Substitutions in a minibinder against a bacterial PhnA domain protein

The target is a bacterial PhnA protein N-terminal proteobacterial domain-containing protein.

Target sequence: MARSKKKPKQRPQVGMLGKELTRRSRGRCELCESKDEVRAYELPPFPDEPDPDRTLMACARCRQWMESDRIDPVQAHFLSSAVWAEIAPVKLAAARLLIAHEDLDDPWLRDAIDAADVDPVTLEFR

Starting binder sequence: GAEELRAYLEGVVDYMERTLRAAWEAAGSDPEAREYVRLFSRDLYNDYKDEFKRRAARASPEEREIYFKYIREMLKLVLRLFKEYRPQ

Co-folded model of the target and the binder:
């Protein structure tokens, strides 16, 4: 297929989900419940339009962690609970952060991954 | 055995990484070409994932863990590419 020379149009912004996500999260980070700079964060791969089932409200720290795939294990114990969340993007975000660090020699992290019984297939959007 | 499987799967991950890097470099600053590379990376991952899941289902417990480990490594490559090119 021939490569396009035109710049693509920007997709609709995730801000369209703001009211729905704020209501669902009660204004708190859906990973750690912090109120610090909570914003909508889309999980890749990104759909053509924003999707509340692929987006979570997250504080500045958690957004930084998800963007870098780096956590501070001392501050990350909440992930062991978040990985069991009923809200799909919250569960997925927590699982991805835990799995990104599966090679660390940290007892609580290893225990959380083992207890979560995480299936590599469930770490994907359809 | 397990050692040979690890070597094979490391080769697959290396091939995937080099292929995606080359495609990304060829896309340069063209946003549509970059989007094609992102979608290609997802499709490539899904193809490998589906094949390796089938093999893992028939593998020993040790080899099954190895397959899952490298499926996760391939997923990490794809997710890194999508994050790098997040829509604003």
């Amino acid at each position: 297929m021939a490569r396009s020379k035109k710049k693509p149009k920007q997709r609709p912004q995730v801000g369209m989900l703001g009211k729905e996500l704020t209501r669902r999260s009660r204004g708190r980070c859906e990973l750690c419940e912090s109120k610090d700079e909570v914003r909508a964060y889309e999980l890749p791969p990104f759909p053509d339009e924003p999707d509340p089932d692929r987006t979570l409200m997250a504080c500045a720290r958690c957004r930084q962690w998800m963007e870098s795939d780096r956590i501070d294990p001392v501050q990350a114990h909440f992930l062991s609970s978040a990985v069991w969340a009923e809200i799909a993007p919250v569960k997925l975000a927590a699982a991805r952060l835990l799995i990104a660090h599966e090679d660390l020699d940290d007892p609580w992290l290893r225990d959380a991954i083992d207890a979560a019984d995480v299936d590599p297939v469930t770490l994907e959007f359809r | 055995g397990a050692e040979e499987l690890r070597a094979y799967l490391e080769g697959v991950v290396d091939y995937m990484e080099r292929t995606l890097r080359a495609a990304w470099e060829a896309a340069g600053s063209d946003p549509e070409a970059r989007e094609y590379v992102r979608l290609f990376s997802r499709d490539l991952y899904n193809d490998y994932k589906d094949e390796f899941k089938r093999r893992a289902a028939r593998a020993s417990p040790e080899e099954r863990e190895i397959y899952f480990k490298y499926i996760r490594e391939m997923l990490k490559l794809v997710l890194r590419l999508f994050k790098e090119y997040r829509p604003q």

All structures and binding outcomes described here are computed predictions, not measurements.

Design 1 combines K69→H in binder helix 3 with R86→K in the loop that follows, and predicted affinity falls. Originally, K69 forms salt bridges with target E102 and D103, while R86 hydrogen-bonds to target Y41, rests against F46 and pairs with E67. The variant cannot be placed reliably on the target. Histidine is mostly uncharged and lysine lacks arginine's flat guanidinium group, so either substitution could be responsible.

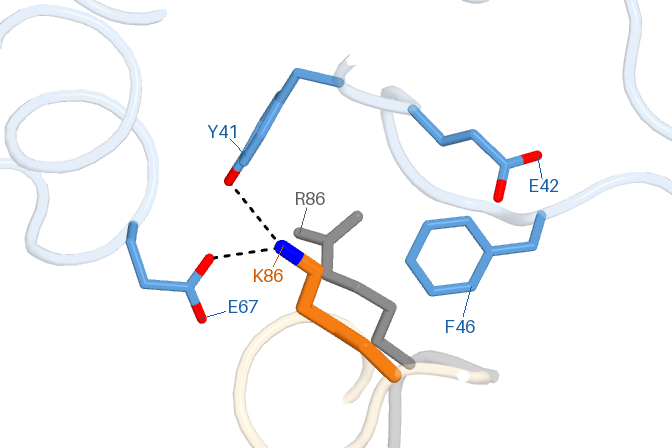
R86→K near target Y41, F46 and E67, with the old side chain in gray, the new one in orange and target residues in blue. These views use one predicted model apiece and draw its polar contacts as dashes; only those that persist from model to model count as bonds in the text.

Design 2, with K83→M in helix 3, ranks lower than the start. The lysine donates a hydrogen bond to the backbone of target M66 and pairs with target D69. Methionine can do neither, which probably explains the loss, although its own placement is uncertain.

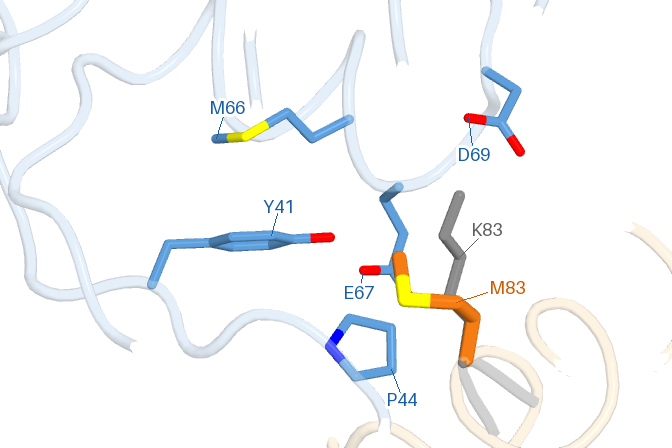
K83→M laid onto the earlier pose, near target M66, E67 and D69.

Design 3 introduces L79→A and F82→Y in helix 3, leaving predicted affinity about the same. In the start, L79 lies against target P44 and R96, and F82 against P44 and P45. The variant docks differently, with A79 on target L123 and Y82 on P120 and E124, so it says little about how these side chains suit the original site.

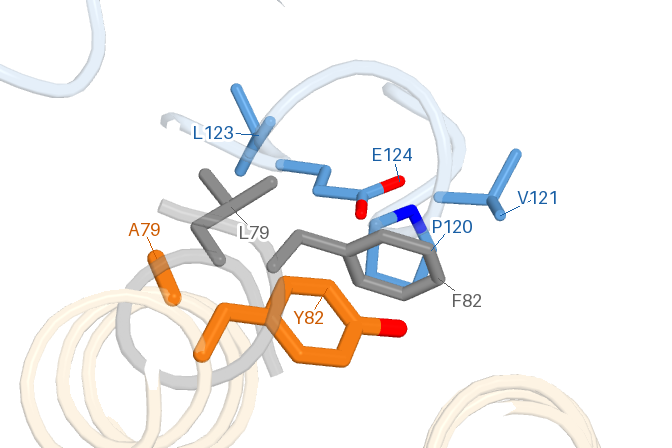
L79→A and F82→Y near target P120, L123 and E124, with the old binder laid onto the new pose.

Design 4 carries R86→L and ranks about level with the start. The arginine's interactions with target Y41, F46 and E67 disappear, and leucine finds no lasting partner. The binder adopts another pose, which may offset those losses.

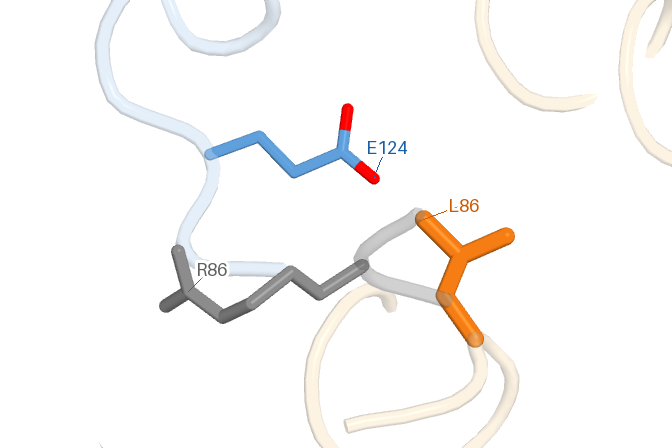
R86→L and target E124, with the old binder laid onto the new pose.

With L79→M, design 5 shows essentially no predicted change. Methionine meets target P44 and R96 as leucine does, suggesting that either nonpolar side chain can serve here. The pose shifts, bringing binder F82 onto target F46 but separating binder K69 from target D103. The starting sequence remains the working design.

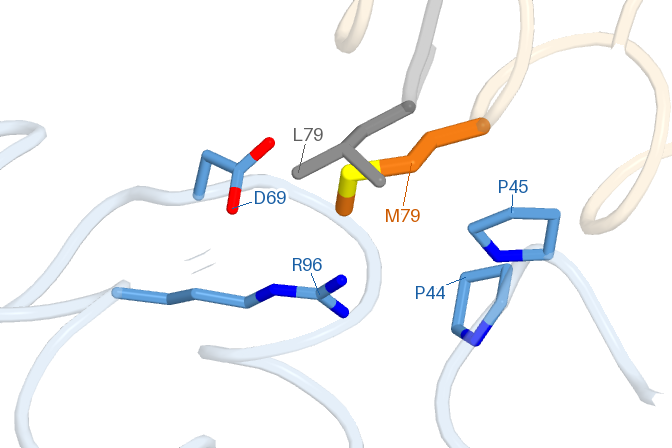
L79→M beside target P44, P45 and R96.

Design 6 makes the helix 3 substitution K76→M, and predicted affinity rises sharply. The lysine lies against target I99, whereas methionine, in a shifted pose, contacts target D69 and A100. Binder F82 also gains target F46. A flexible, uncharged side chain plausibly suits the nonpolar surface around I99 and A100, where a lysine would be costly to shield from water. This becomes the working design.

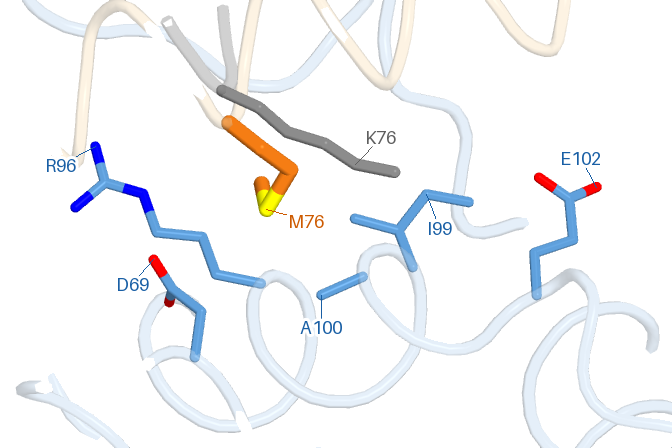
K76→M among target D69, R96, I99 and A100.

Design 7 adds L75→E in helix 3 and R86→W, at a large predicted loss. In the working design, L75 touches target L123, and R86 contacts target F46 and pairs with E67. No dependable pose emerges for the variant. Placing a charge against a leucine and removing a salt bridge could both contribute, but their effects cannot be separated.

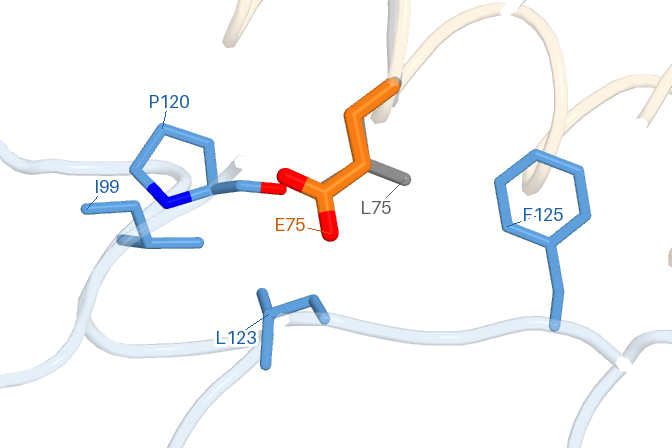
L75→E laid onto the earlier pose, near target I99, L123 and F125.

In design 8, L79→N is expected to reduce affinity greatly. The leucine sits against target P44 and R96, and the asparagine variant has no well-defined binding mode. Since methionine is tolerated here, the likely problem is a polar amide on a surface that favors nonpolar contact.

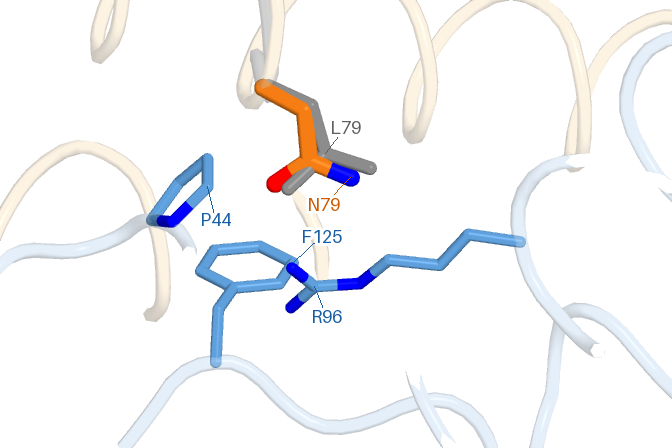
L79→N laid onto the earlier pose, near target P44, R96 and F125.

Design 9 reverses a charge in helix 2 with K49→E and ranks far below the working design. K49 only grazes target V121, and the variant cannot be positioned with confidence, so the contacts do not explain the result. Repulsion from the acidic target segment containing D119 and E124 is one possibility.

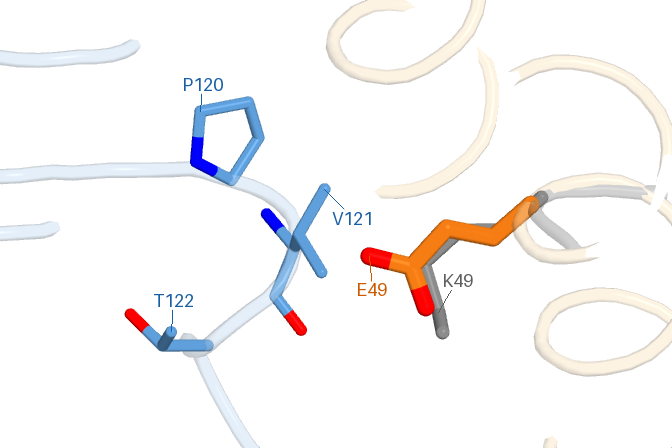
K49→E laid onto the earlier pose, near target P120, V121 and T122.

With F82→L in design 10, predicted affinity falls steeply. The phenylalanine nestles among target P44, P45, F46 and F125, whereas leucine merely brushes target V121. As the pose shifts, binder L75 leaves target L123 and binder K83 leaves target P44. This cluster of proline and aromatic rings appears to need a broad, flat partner, which leucine does not supply.

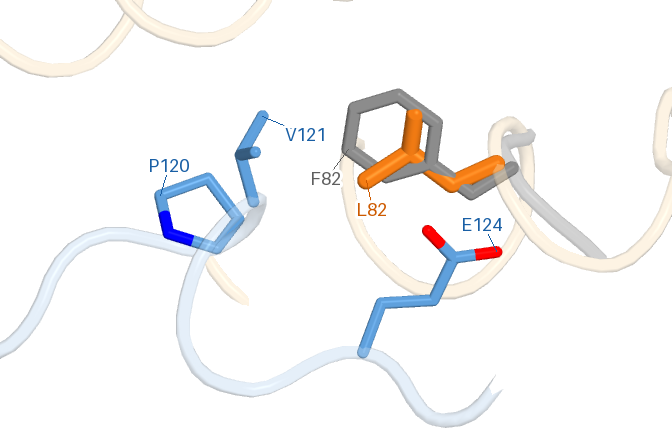
F82→L near target P120, V121 and E124, with the old binder laid onto the new pose.

Design 11 pairs R38→I in helix 2 with R72→I in helix 3 and ranks far lower. R38 forms a salt bridge with target D48, while R72 lies along target I99 and pairs with E102. Isoleucine can preserve neither charge pair, a plausible cause, but the variant has no reliable pose and neither substitution is tested alone.

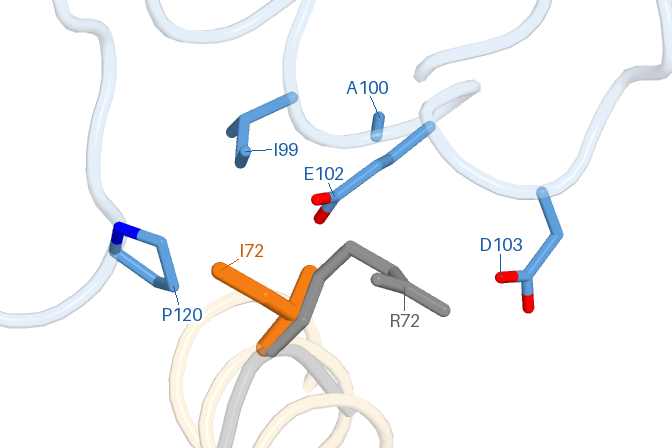
R72→I laid onto the earlier pose, near target I99, E102 and D103.

M76→W gives design 12 a predicted loss. Where methionine contacts target D69 and A100, tryptophan reaches R96, I99 and A100, and binder P31 newly meets target P8. These added contacts do not account for the decline. The rigid indole may simply fit less comfortably than methionine, which is retained.

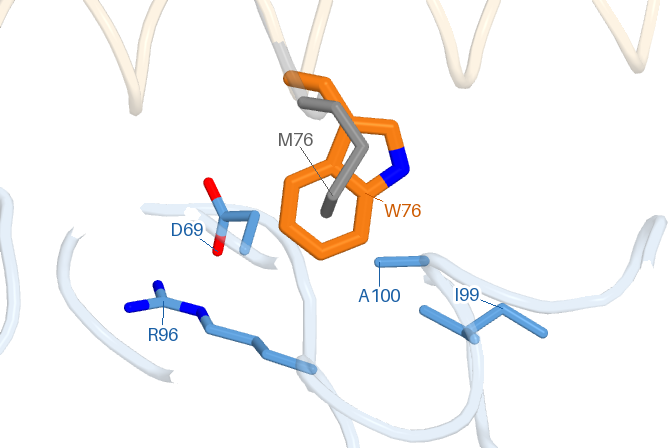
M76→W among target D69, R96, I99 and A100.

Design 13 carries F82→E, which is expected to reduce affinity severely. The ring that contacts target P44, P45, F46 and F125 is gone, and no convincing complex is predicted. A carboxylate is presumably a poor replacement because it combines a smaller surface with a charge in nonpolar surroundings.

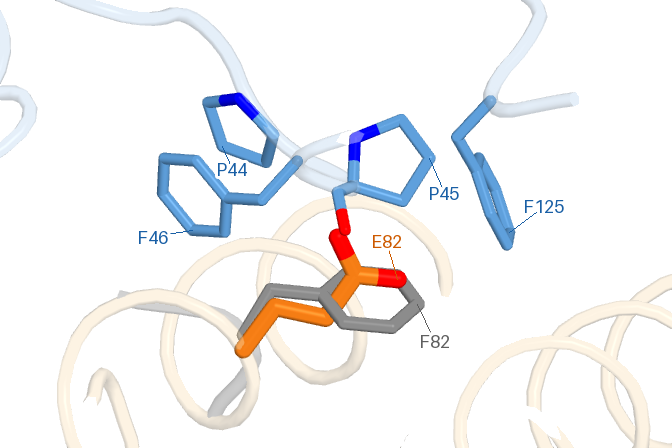
F82→E laid onto the earlier pose, near target P44, P45, F46 and F125.

Design 14 combines K53→R in helix 2 with K83→L, and the predicted loss is large. In the working design, K53 scarcely reaches target V121, while K83 touches target P44 and F46, hydrogen-bonds to the M66 and E67 backbone and pairs with D69. The variant docks another way, with R53 bonding to the backbone of target D114 and A116 and L83 making no stable contact. Losing K83 would fit the result of design 2, although R53 may also contribute.

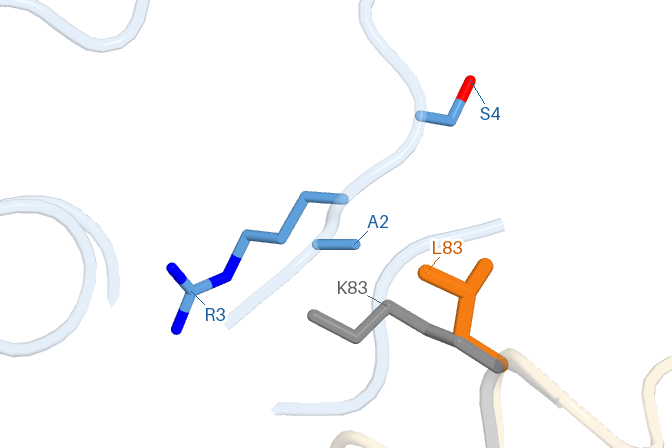
K83→L near target A2, R3 and S4, with the old binder laid onto the new pose.

In design 15, R72→P accompanies Q88→E at the binder's C terminus, and predicted affinity falls sharply. Proline gives up the arginine's contacts with target I99 and E102 and only skims P120, while position 88 has no persistent partner before or after. The pose shifts, and binder K83 loses target P44. The missing salt bridge and a proline-distorted helix 3 are likely causes, though the added negative charge may matter too.

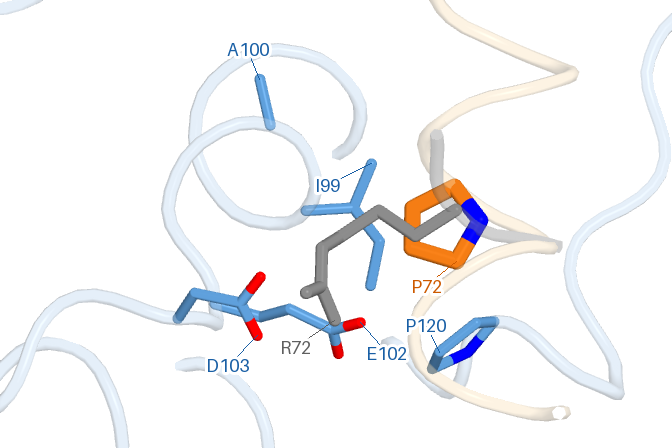
R72→P near target I99, E102 and P120.

Design 16 introduces E73→K and L79→V in helix 3 and ranks higher than the working design. E73 has no steady contact, whereas K73 lightly touches target D103, so the charge reversal may suit this acidic region. Valine keeps target P44 but releases R96, and binder M76 moves from target A100 onto R96 and I99. The gain could reflect charge, repacking or both, and both substitutions are kept.

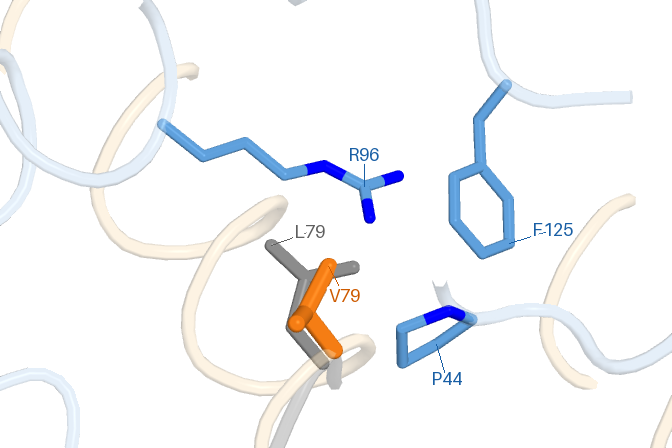
L79→V beside target P44, R96 and F125.

Design 16 is the best overall. With E73→K, K76→M and L79→V, it ranks far higher than the start and has a confidently predicted interface.

Final binder sequence: GAEELRAYLEGVVDYMERTLRAAWEAAGSDPEAREYVRLFSRDLYNDYKDEFKRRAARASPEEREIYFKYIRKMLMLVVRLFKEYRPQ

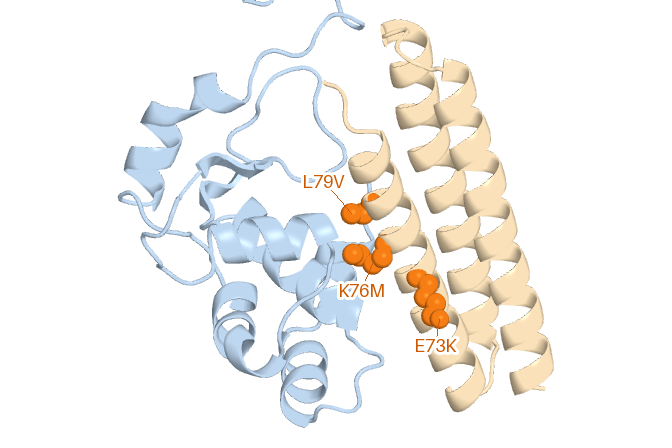
The final complex, with the target in pale blue, the binder in pale orange and side chains that differ from the start as orange spheres.

The predictions favor a binder whose helix 3 presents a nonpolar center flanked by positive charges. Single substitutions support an aromatic F82 against target P44, P45, F46 and F125, a flexible M76 against target R96 and I99, and K83 reaching target D69 and the M66 backbone. Binder position 79 suits a nonpolar side chain such as valine, leucine or methionine beside target P44. Paired substitutions give weaker support for keeping L75 against target L123, and K69 and R72 facing target D103 and E102. Binder R86 pairs with target E67 but appears less essential.

The predictions disfavor leucine or glutamate at binder position 82, lysine or bulky tryptophan at 76, polar asparagine at 79, an uncharged residue at 83 and glutamate at 49. With less certainty, they also argue against an acidic residue at 75 and against isoleucine or proline at 72.